Researcher: The target is an HTH lysR-type domain-containing protein from Oscillospiraceae.

Target sequence: MNNKQMTASTSVRIRVDDVKVFGPGIAELLERIDRCESIRTATMEMKIAYSKAWTTLRSCEAALGYPLIQRKVGGAGGGGSTLTPEGRSLLERYRQWEADCKAYAKAHLADFFPEAAE

Starting minibinder sequence: DFFNIYIDEDDYLSVELLDDEDPDIYEYEVEDKKGNSLIAWINKSDLKGMSEEEQEEFISKELKELYLAAKKRRQ

Backbone model:
């Protein structure tokens, strides 16, 4: 195995009653919405339909029982969108959980597959 | 499903299909050699009528474009 490396690949997602609720893609979408303060701008960056982003977000909100997105109130230029406090908390907790899972998988691969240390 | 997309002679992106169950999108993770990653959605509708080879070429081009755009925004 002179030129080959064994590495871990890990992704995690949350299901409610076996329905996919929150995972890597929705987390990416929320991060872009947070940065852009606009669902439309975030969807243009991701090259997905605006309606797809909304149906995905609404499905997640219905499963969790709280809103993730709220309208930006006031300000110059009018509307826009921001994360709710609940949405921001969800995103932050998901990213920490994801990071911990990925770190464990990376750090402990060789505990189960000693050849990974070569 | 894993594959690589080459940016130049010695640089590439590692790609993993994370989810294909959604009726409208494929979800991919794209990772560079430094460990920076991007989650990208590919519209299944954009693949309609394409051969398998055409789909692979389209997906690779799209993921590369999305990655480079995201990298530029971070600078």
């Amino acid at each position: 195995m002179n030129n080959k490396q064994m590495t871990a690949s890990t992704s995690v997602r949350i299901r409610v009653d076996d329905v996919k609720v929150f995972g890597p893609g929705i987390a990416e979408l929320l991060e872009r919405i947070d940065r852009c303060e606009s669902i439309r701008t975030a969807t243009m960056e991701m090259k997905i339909a605006y309606s797809k982003a909304w149906t995905t977000l609404r499905s997640c909100e219905a499963a969790l029982g709280y809103p993730l997105i709220q309208r930006k109130v006031g300000g110059a230029g009018g509307g826009g969108s921001t994360l709710t406090p609940e949405g921001r908390s969800l995103l932050e907790r998901y990213r920490q959980w994801e990071a911990d899972c990925k770190a464990y998988a990376k750090a402990h691969l060789a505990d189960f597959f000693p050849e990974a240390a070569e | 499903d894993f594959f690589n997309i080459y940016i130049d002679e010695d640089d590439y992106l590692s790609v993993e299909l994370l989810d294909d169950e959604d009726p409208d999108i494929y979800e991919y993770e794209v990772e560079d050699k430094k460990g920076n990653s991007l989650i990208a959605w590919i519209n299944k509708s954009d693949l309609k009528g394409m051969s398998e080879e055409e789909q692979e070429e389209f997906i690779s081009k799209e993921l590369k474009e999305l990655y480079l755009a995201a990298k530029k925004r971070r600078q």

All structures and effects on binding discussed here are computed estimates, untested by experiment.

The first candidate is L66I, in the binder's helix, where Leu66 rests against target Lys47. Is that a predicted gain or loss for binding?

Modeller: A loss, so the starting design remains the parent sequence. Ile66 still meets Lys47, and the contacts offer no clear explanation. Isoleucine branches close to the backbone and may suit the helix less well.

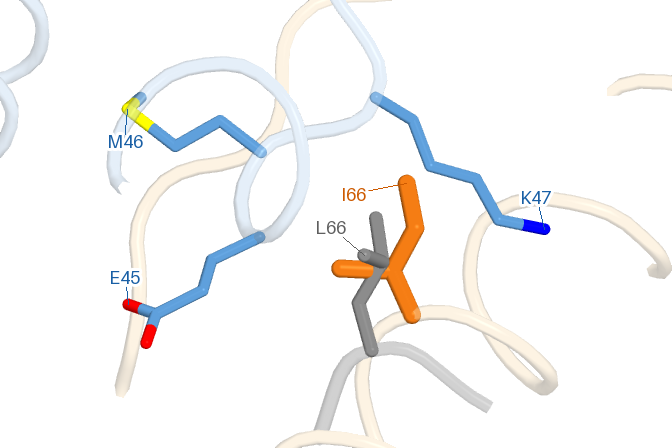
L66I beside target Glu45, Met46 and Lys47, with the old side chain gray, the new one orange and target residues blue. Throughout, dashed lines are the polar contacts of just the one model drawn; the discussion ignores those that don't recur across predictions.

Researcher: Next come D24E, I25V and I39M. Loop residue Asp24 forms a salt bridge with target Lys52, which Ile25 in strand 3 also touches. Ile39 in strand 4 lies against target Pro24, Gly25 and Glu28. Is the binder expected to engage more strongly?

Modeller: No, less strongly. Glu24 and Val25 both touch Lys52, but the salt bridge is gone, and Met39 keeps only Pro24. The longer side chains may fit poorly, though their effects cannot be separated.

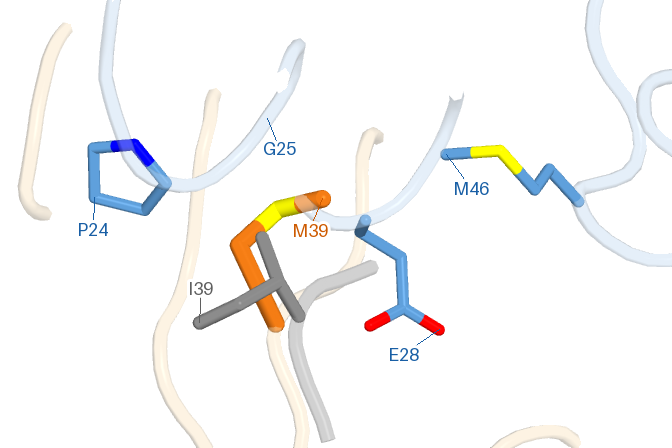
I39M with target Pro24, Gly25, Glu28 and Met46.

Researcher: E21Q neutralizes a loop glutamate that pairs with target Arg15 and Lys20. True or false: it is predicted to bind less tightly than the parent sequence.

Modeller: False; binding is roughly equal, and the parent sequence stays. Gln21 has no lasting contact, while the backbone of binder Leu18 gains a hydrogen bond to target Arg13. The salt bridges may contribute little, or that bond may compensate.

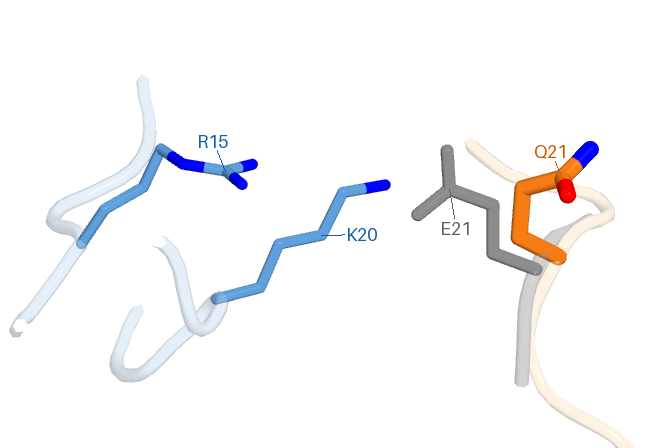
E21Q with target Arg15 and Lys20.

Researcher: E65R and L66T change helix residues that both meet target Lys47, Glu65 through a salt bridge and Leu66 through packing. Would the modelled result be a gain or a loss?

Modeller: A large loss. Arg65 puts a positive charge beside Lys47, Thr66 only grazes target Glu45, and binder Trp41 loses contact with target Ile26. Repulsion and poorer packing are both plausible causes.

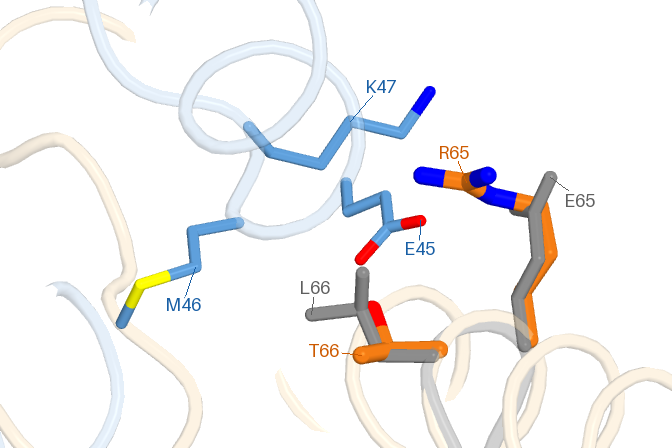
L66T and E65R with target Glu45, Met46 and Lys47.

Researcher: A70E replaces a helix alanine that has no consistent target contact. Will it let the binder engage more strongly in the predictions?

Modeller: Yes, more strongly, and A70E joins the parent sequence. Glu70 forms a salt bridge with target Arg32, and the backbone of binder Ile39 gains a hydrogen bond to target Glu28. These apparently outweigh having the negative target Glu45 nearby.

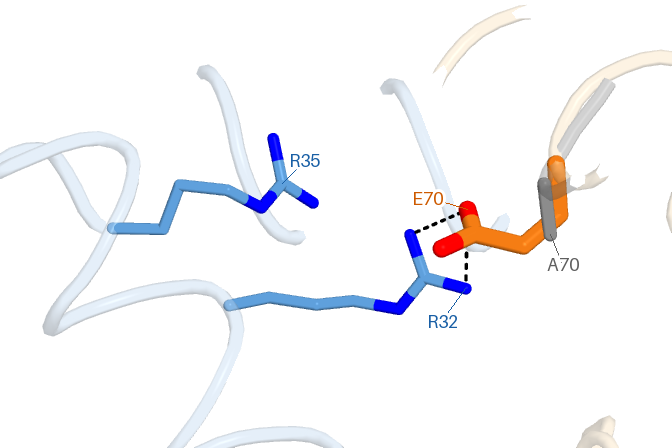
A70E with target Arg32 and Arg35.

Researcher: Now consider N43W, E62Y and L66Y. Asn43 in strand 4 hydrogen-bonds to the backbone of target Lys47; from the helix, Glu62 pairs with that lysine and Leu66 leans on it. True or false: predicted binding is weaker.

Modeller: True, it is weaker. Trp43 keeps the hydrogen bond and adds packing against target Ile48, Ala49 and Lys52. Tyr62 touches Lys47, and Tyr66 reaches target Arg32 and Met46. However, neither binder position 62 nor Glu65 now bridges to Lys47, which may cost more than the aromatic contacts return.

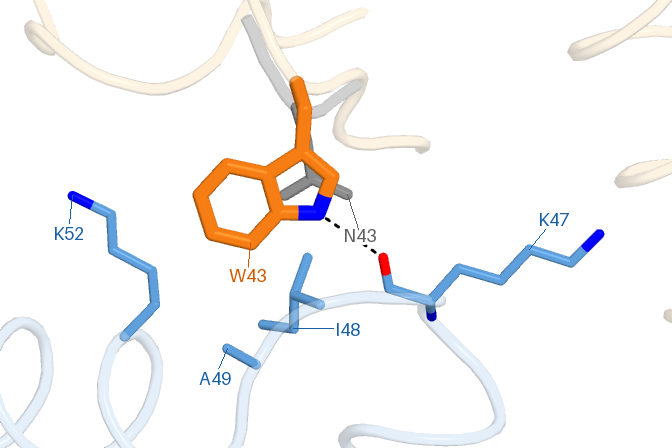
N43W with target Lys47, Ile48, Ala49 and Lys52.

Researcher: D24Y replaces the loop aspartate that nestles against target Lys52 and pairs with its charge. A computed gain or loss?

Modeller: A loss. Tyr24 hardly reaches Lys52, and binder Phe2 and Ile39 also give up contacts. A bulky neutral ring seems a poor substitute for a compact acid here.

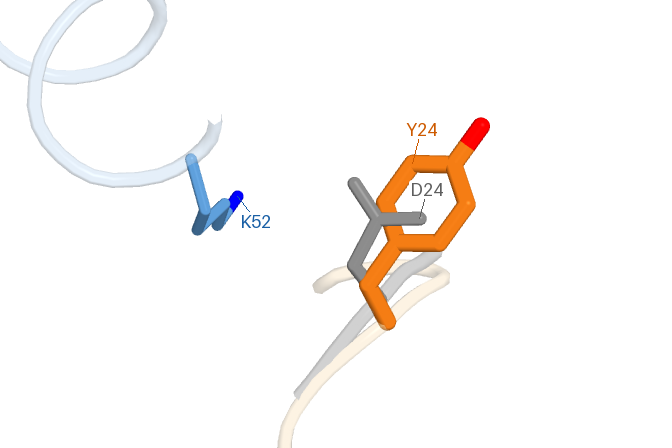
D24Y with target Lys52.

Researcher: What about D22E with E27W? Loop residue Asp22 pairs with target Lys52. Glu27 in strand 3 pairs with target Arg13 and hydrogen-bonds to the backbone of target Gly25. Should we expect stronger engagement?

Modeller: No, far weaker. The binder cannot be placed reliably on the target, so its new contacts are unknown. Tryptophan cannot replace the carboxylate interactions of Glu27, which is a plausible cause, but D22E may share the blame.

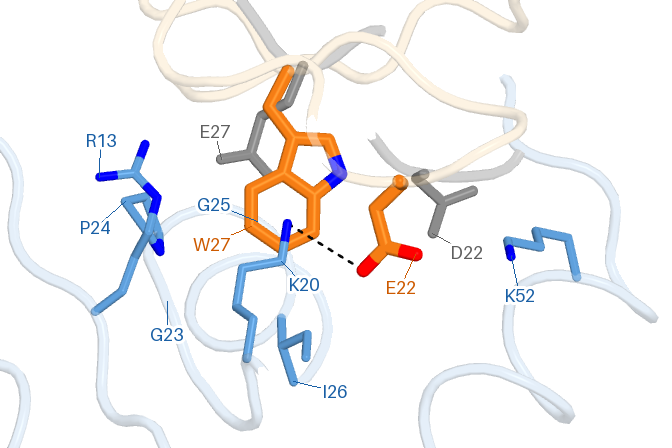
E27W and D22E with target residues including Arg13, Gly25 and Lys52.

Researcher: L18G removes a strand 2 side chain lying against target Ser11 and Pro24, and E70K reverses the charge facing target Arg32. True or false: modelled binding is less tight.

Modeller: True. Gly18 makes a backbone hydrogen bond to target Arg13, Lys70 pairs with target Glu28, and binder Asp19 and Glu29 gain bridges to Arg13. These seem not to repay the lost leucine packing and Arg32 bridge, though either mutation could dominate.

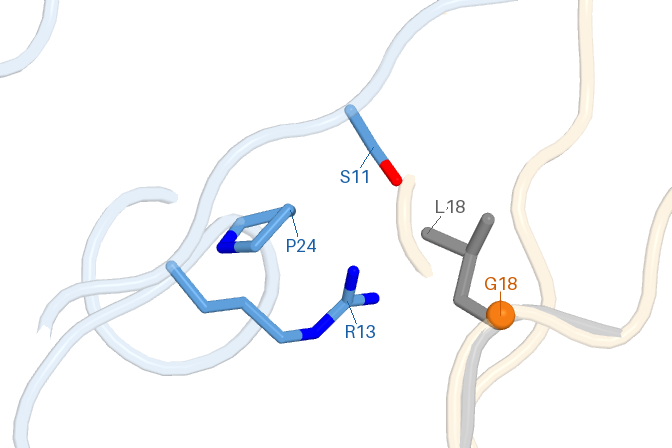
L18G with target Ser11, Arg13 and Pro24.

Researcher: D24N turns the loop acid paired with target Lys52 into an amide of similar size. Would predicted binding gain or lose?

Modeller: It loses heavily. Asn24 holds no stable contact, and binder Asn43 loses its hydrogen bond to target Lys47. With the shape so little changed, the charge probably matters. The contacts do not settle why asparagine fares worse than tyrosine.

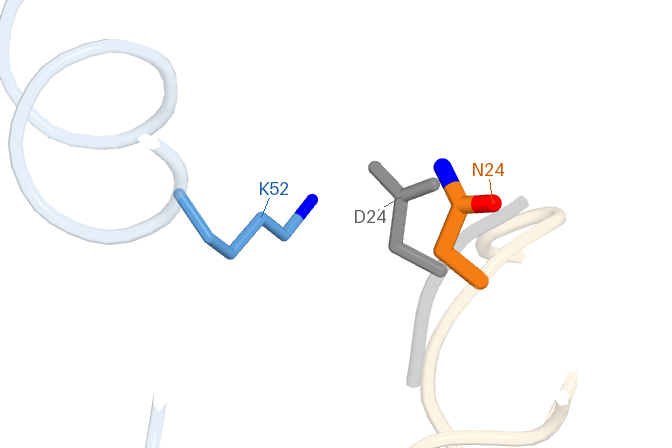
D24N with target Lys52.

Researcher: Take I39E with E65A. Ile39 covers target Pro24, Gly25 and Glu28, while Glu65 pairs with target Lys47. Will the modelled binder hold on more strongly?

Modeller: No, less strongly. Glu39 finds target Arg95 but sits near the acidic target residues Glu28 and Glu98, and its backbone bond to Glu28 is gone. Ala65 has no regular partner, and binder Glu27 loses its bridge to target Arg13. Repulsion and lost charge pairs may both contribute.

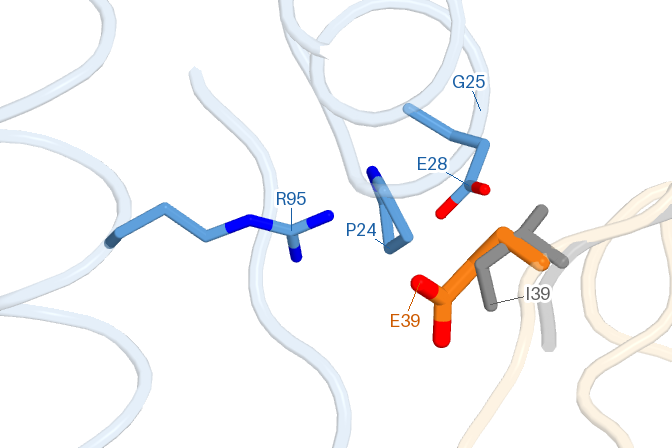
I39E with target Pro24, Gly25, Glu28 and Arg95.

Researcher: I25V and L38I sit in strands 3 and 4. Ile25 touches target Lys52, while Leu38 only brushes target Glu28 and Arg32. True or false: this candidate is expected to bind less tightly.

Modeller: False; it is predicted to bind more tightly, and both mutations enter the parent sequence. Their own contacts look unchanged, but binder Glu70 gains a salt bridge with target Arg35. A subtle shift in fit might explain that, and neither mutation can take the credit alone.

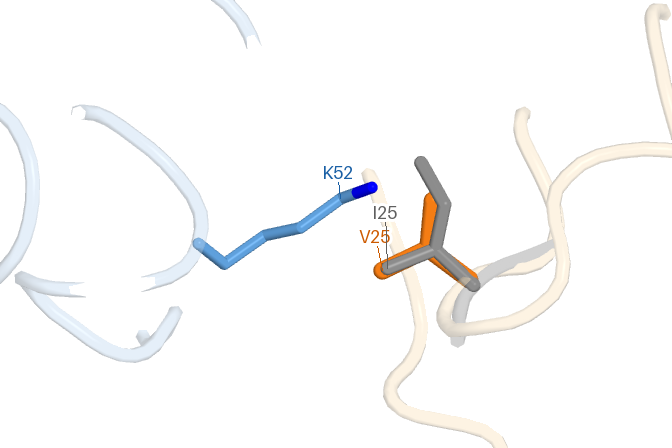
I25V with target Lys52.

Researcher: E62P and L66E are both in the helix. Glu62 pairs with target Lys47, and Leu66 now lies against target Met46 and Lys47. Is the prediction a gain or a loss?

Modeller: A large loss. Glu66 pairs with target Arg32, but Pro62 makes no sustained contact, and binder Glu65 also loses its bridge to Lys47. Proline may distort the helix, on top of the loss of leucine packing.

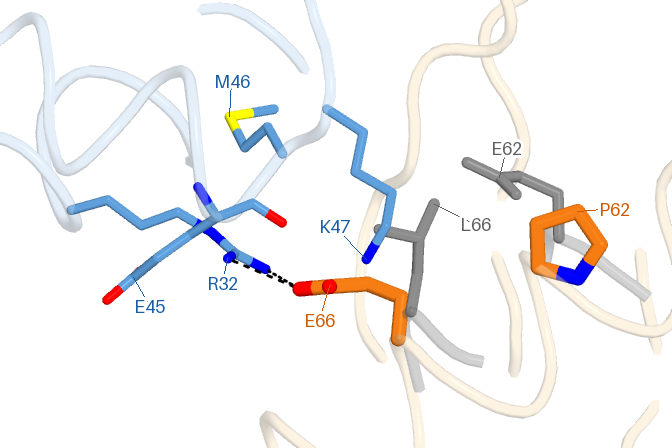
L66E and E62P with target Arg32, Glu45, Met46 and Lys47.

Researcher: E27S, E29I and E65Q each remove an acid. In strand 3, Glu27 holds target Arg13 and Gly25, and Glu29 now just skims target Lys102. Glu65 in the helix pairs with target Lys47. Is stronger engagement predicted?

Modeller: No, much weaker. Ser27 and Ile29 find no reliable partners, while Gln65 keeps a hydrogen bond to Lys47. Binder Asp19 and Trp41 also lose some packing. Glu27 gives up the most, making its removal the likeliest cause, although that is not isolated.

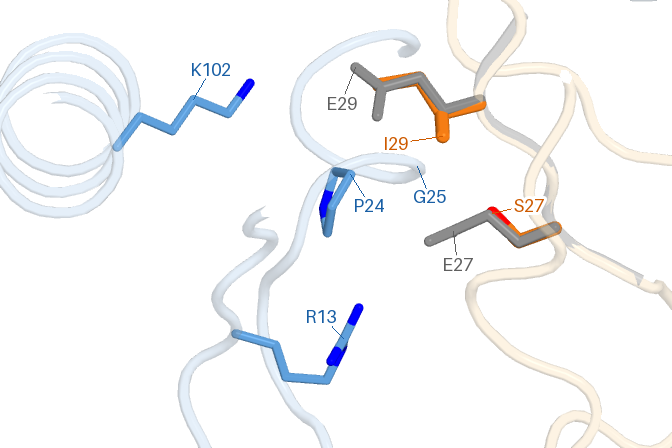
E27S and E29I with target Arg13, Pro24, Gly25 and Lys102.

Researcher: D24N, E29Y and L66A alter the salt bridge to target Lys52, the faint contact with target Lys102 and the packing against target Met46 and Lys47, respectively. True or false: computed binding is less tight.

Modeller: True, by a wide margin, and no trustworthy bound arrangement emerges. D24N is very damaging alone in an earlier parent sequence, so it could be enough here. Trimming Leu66 may add to the damage.

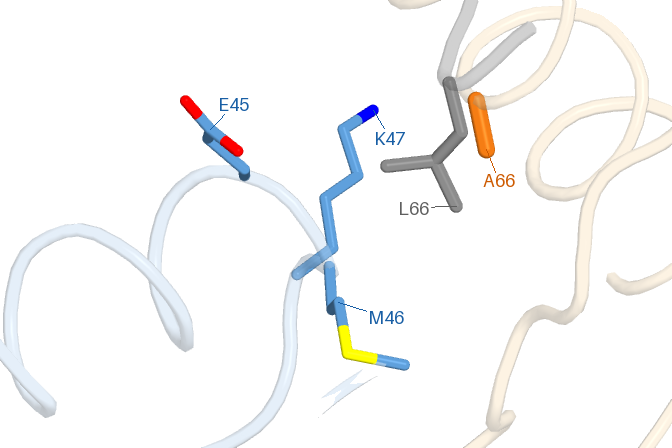
L66A with target Glu45, Met46 and Lys47.

Researcher: Next are D24I, E70R and R73K. Asp24 pairs with target Lys52; in the helix, Glu70 pairs with target Arg32 and Arg35, and Arg73 with target Glu45. An expected gain or loss?

Modeller: A large loss. Ile24 touches Lys52 without a charge to offer, and Arg70 pairs with target Glu28 but lies close to both target arginines. Lys73 preserves the Glu45 bridge, so replacing the two acids is the more likely problem.

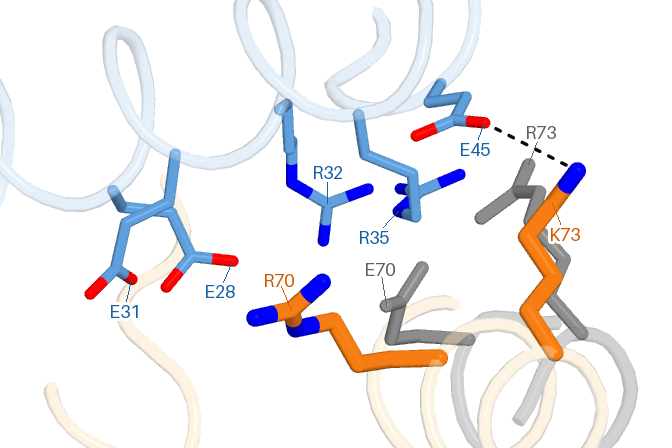
E70R and R73K with target Glu28, Arg32, Arg35 and Glu45.

Researcher: F2H, E29S and I39T lie in strands 1, 3 and 4. Phe2 rests on target Ser9, Glu29 scarcely meets target Lys102, and Ile39 sits over target Pro24, Gly25 and Glu28. Will predicted engagement be stronger?

Modeller: Yes, stronger, and all three pass into the parent sequence. His2 and Ser29 make no persistent contacts. Thr39 retains Pro24, Gly25 and the backbone hydrogen bond to Glu28. No new contact explains the gain; a smaller polar residue may suit the spot beside Glu28, but any of the mutations could be responsible.

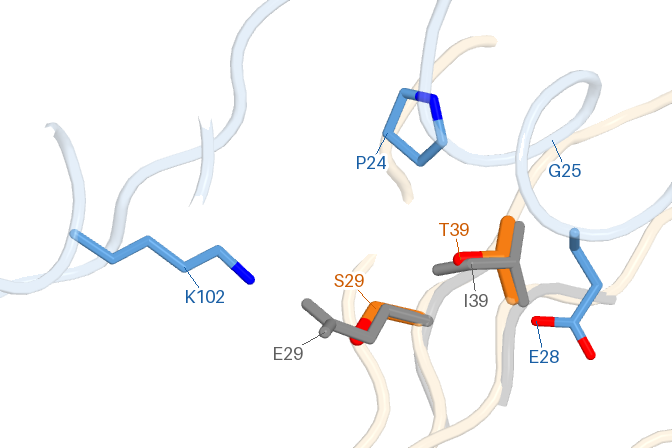
I39T and E29S with target Pro24, Gly25, Glu28 and Lys102.

Researcher: E62M replaces a helix glutamate paired with target Lys47. True or false: it is modelled to bind less tightly than the parent sequence.

Modeller: False; binding is roughly equal, and Glu62 is kept. Met62 lies against Lys47, while binder Glu65 loses its bridge to that residue. Packing along the lysine's hydrocarbon stem may make up for the lost charge pairing.

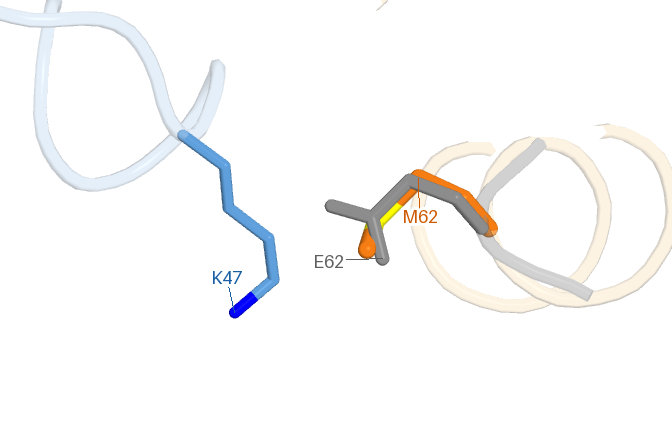
E62M with target Lys47.

Researcher: N4R changes a strand 1 asparagine with no regular target contact. Would that be a predicted gain or loss?

Modeller: Neither one, so the parent sequence stands. Arg4 also finds no lasting partner, probably because it is too far from the target.

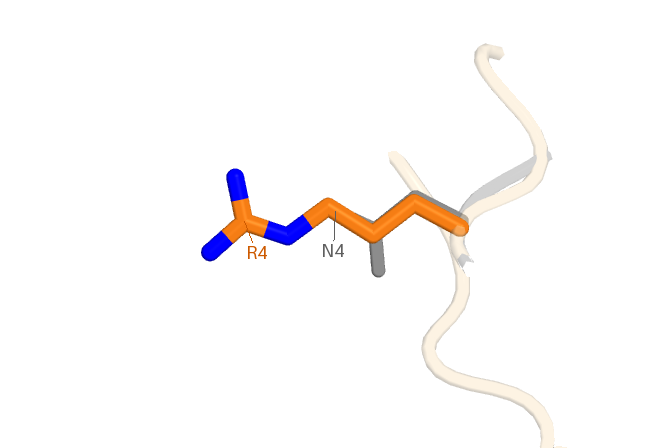
N4R, with no target residue close enough to be drawn.

Researcher: Which design comes out best overall?

Modeller: The one carrying F2H, I25V, E29S, L38I, I39T and A70E. It is predicted to bind far better than the starting design, and its interface is modelled with confidence.

Final sequence: DHFNIYIDEDDYLSVELLDDEDPDVYEYSVEDKKGNSITAWINKSDLKGMSEEEQEEFISKELKELYLAEKKRRQ

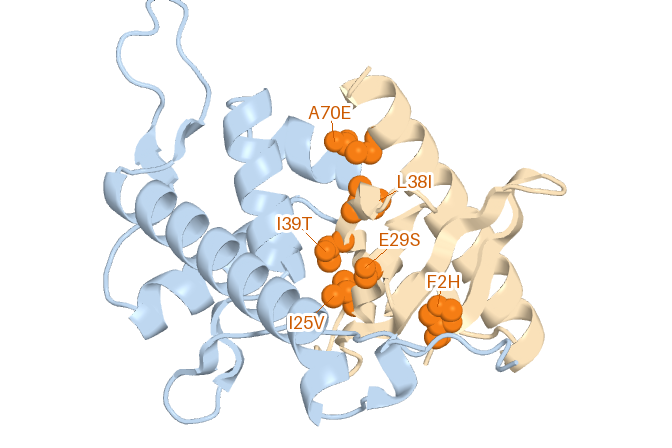
The final complex, with the target pale blue, the binder pale orange and side chains that differ from the start as orange spheres.

Researcher: What does this target want from a binder?

Modeller: The predictions favor well-placed acids around a packed center. Binder Asp24 facing target Lys52 has the clearest support, since every candidate replacing it fares worse, including one with glutamate. Binder Glu70 helps, apparently by pairing with target Arg32 and Arg35. Glu27 facing target Arg13 and Glu65 facing target Lys47 also look worth keeping, though that evidence comes from combined mutations. Other acids are negotiable: binder position 21 tolerates glutamine, and 62 tolerates methionine.

In the center, the favored design keeps Leu18 against target Pro24, Leu66 against target Met46 and Lys47, and a compact, uncharged Thr39 over target Pro24 and Gly25. Binder Trp41 spans target Gly25, Ile26, Met46 and Ile48, although no candidate tests its replacement.

The predictions argue against neutralizing binder position 24, removing the acid at 27 or replacing Leu66. Candidates with a positive charge at 65 or 70, an acid at 39 or proline in the helix also fare worse. Extra contacts alone are a poor guide, and the favored changes leave the central packing and key charge pairs largely intact.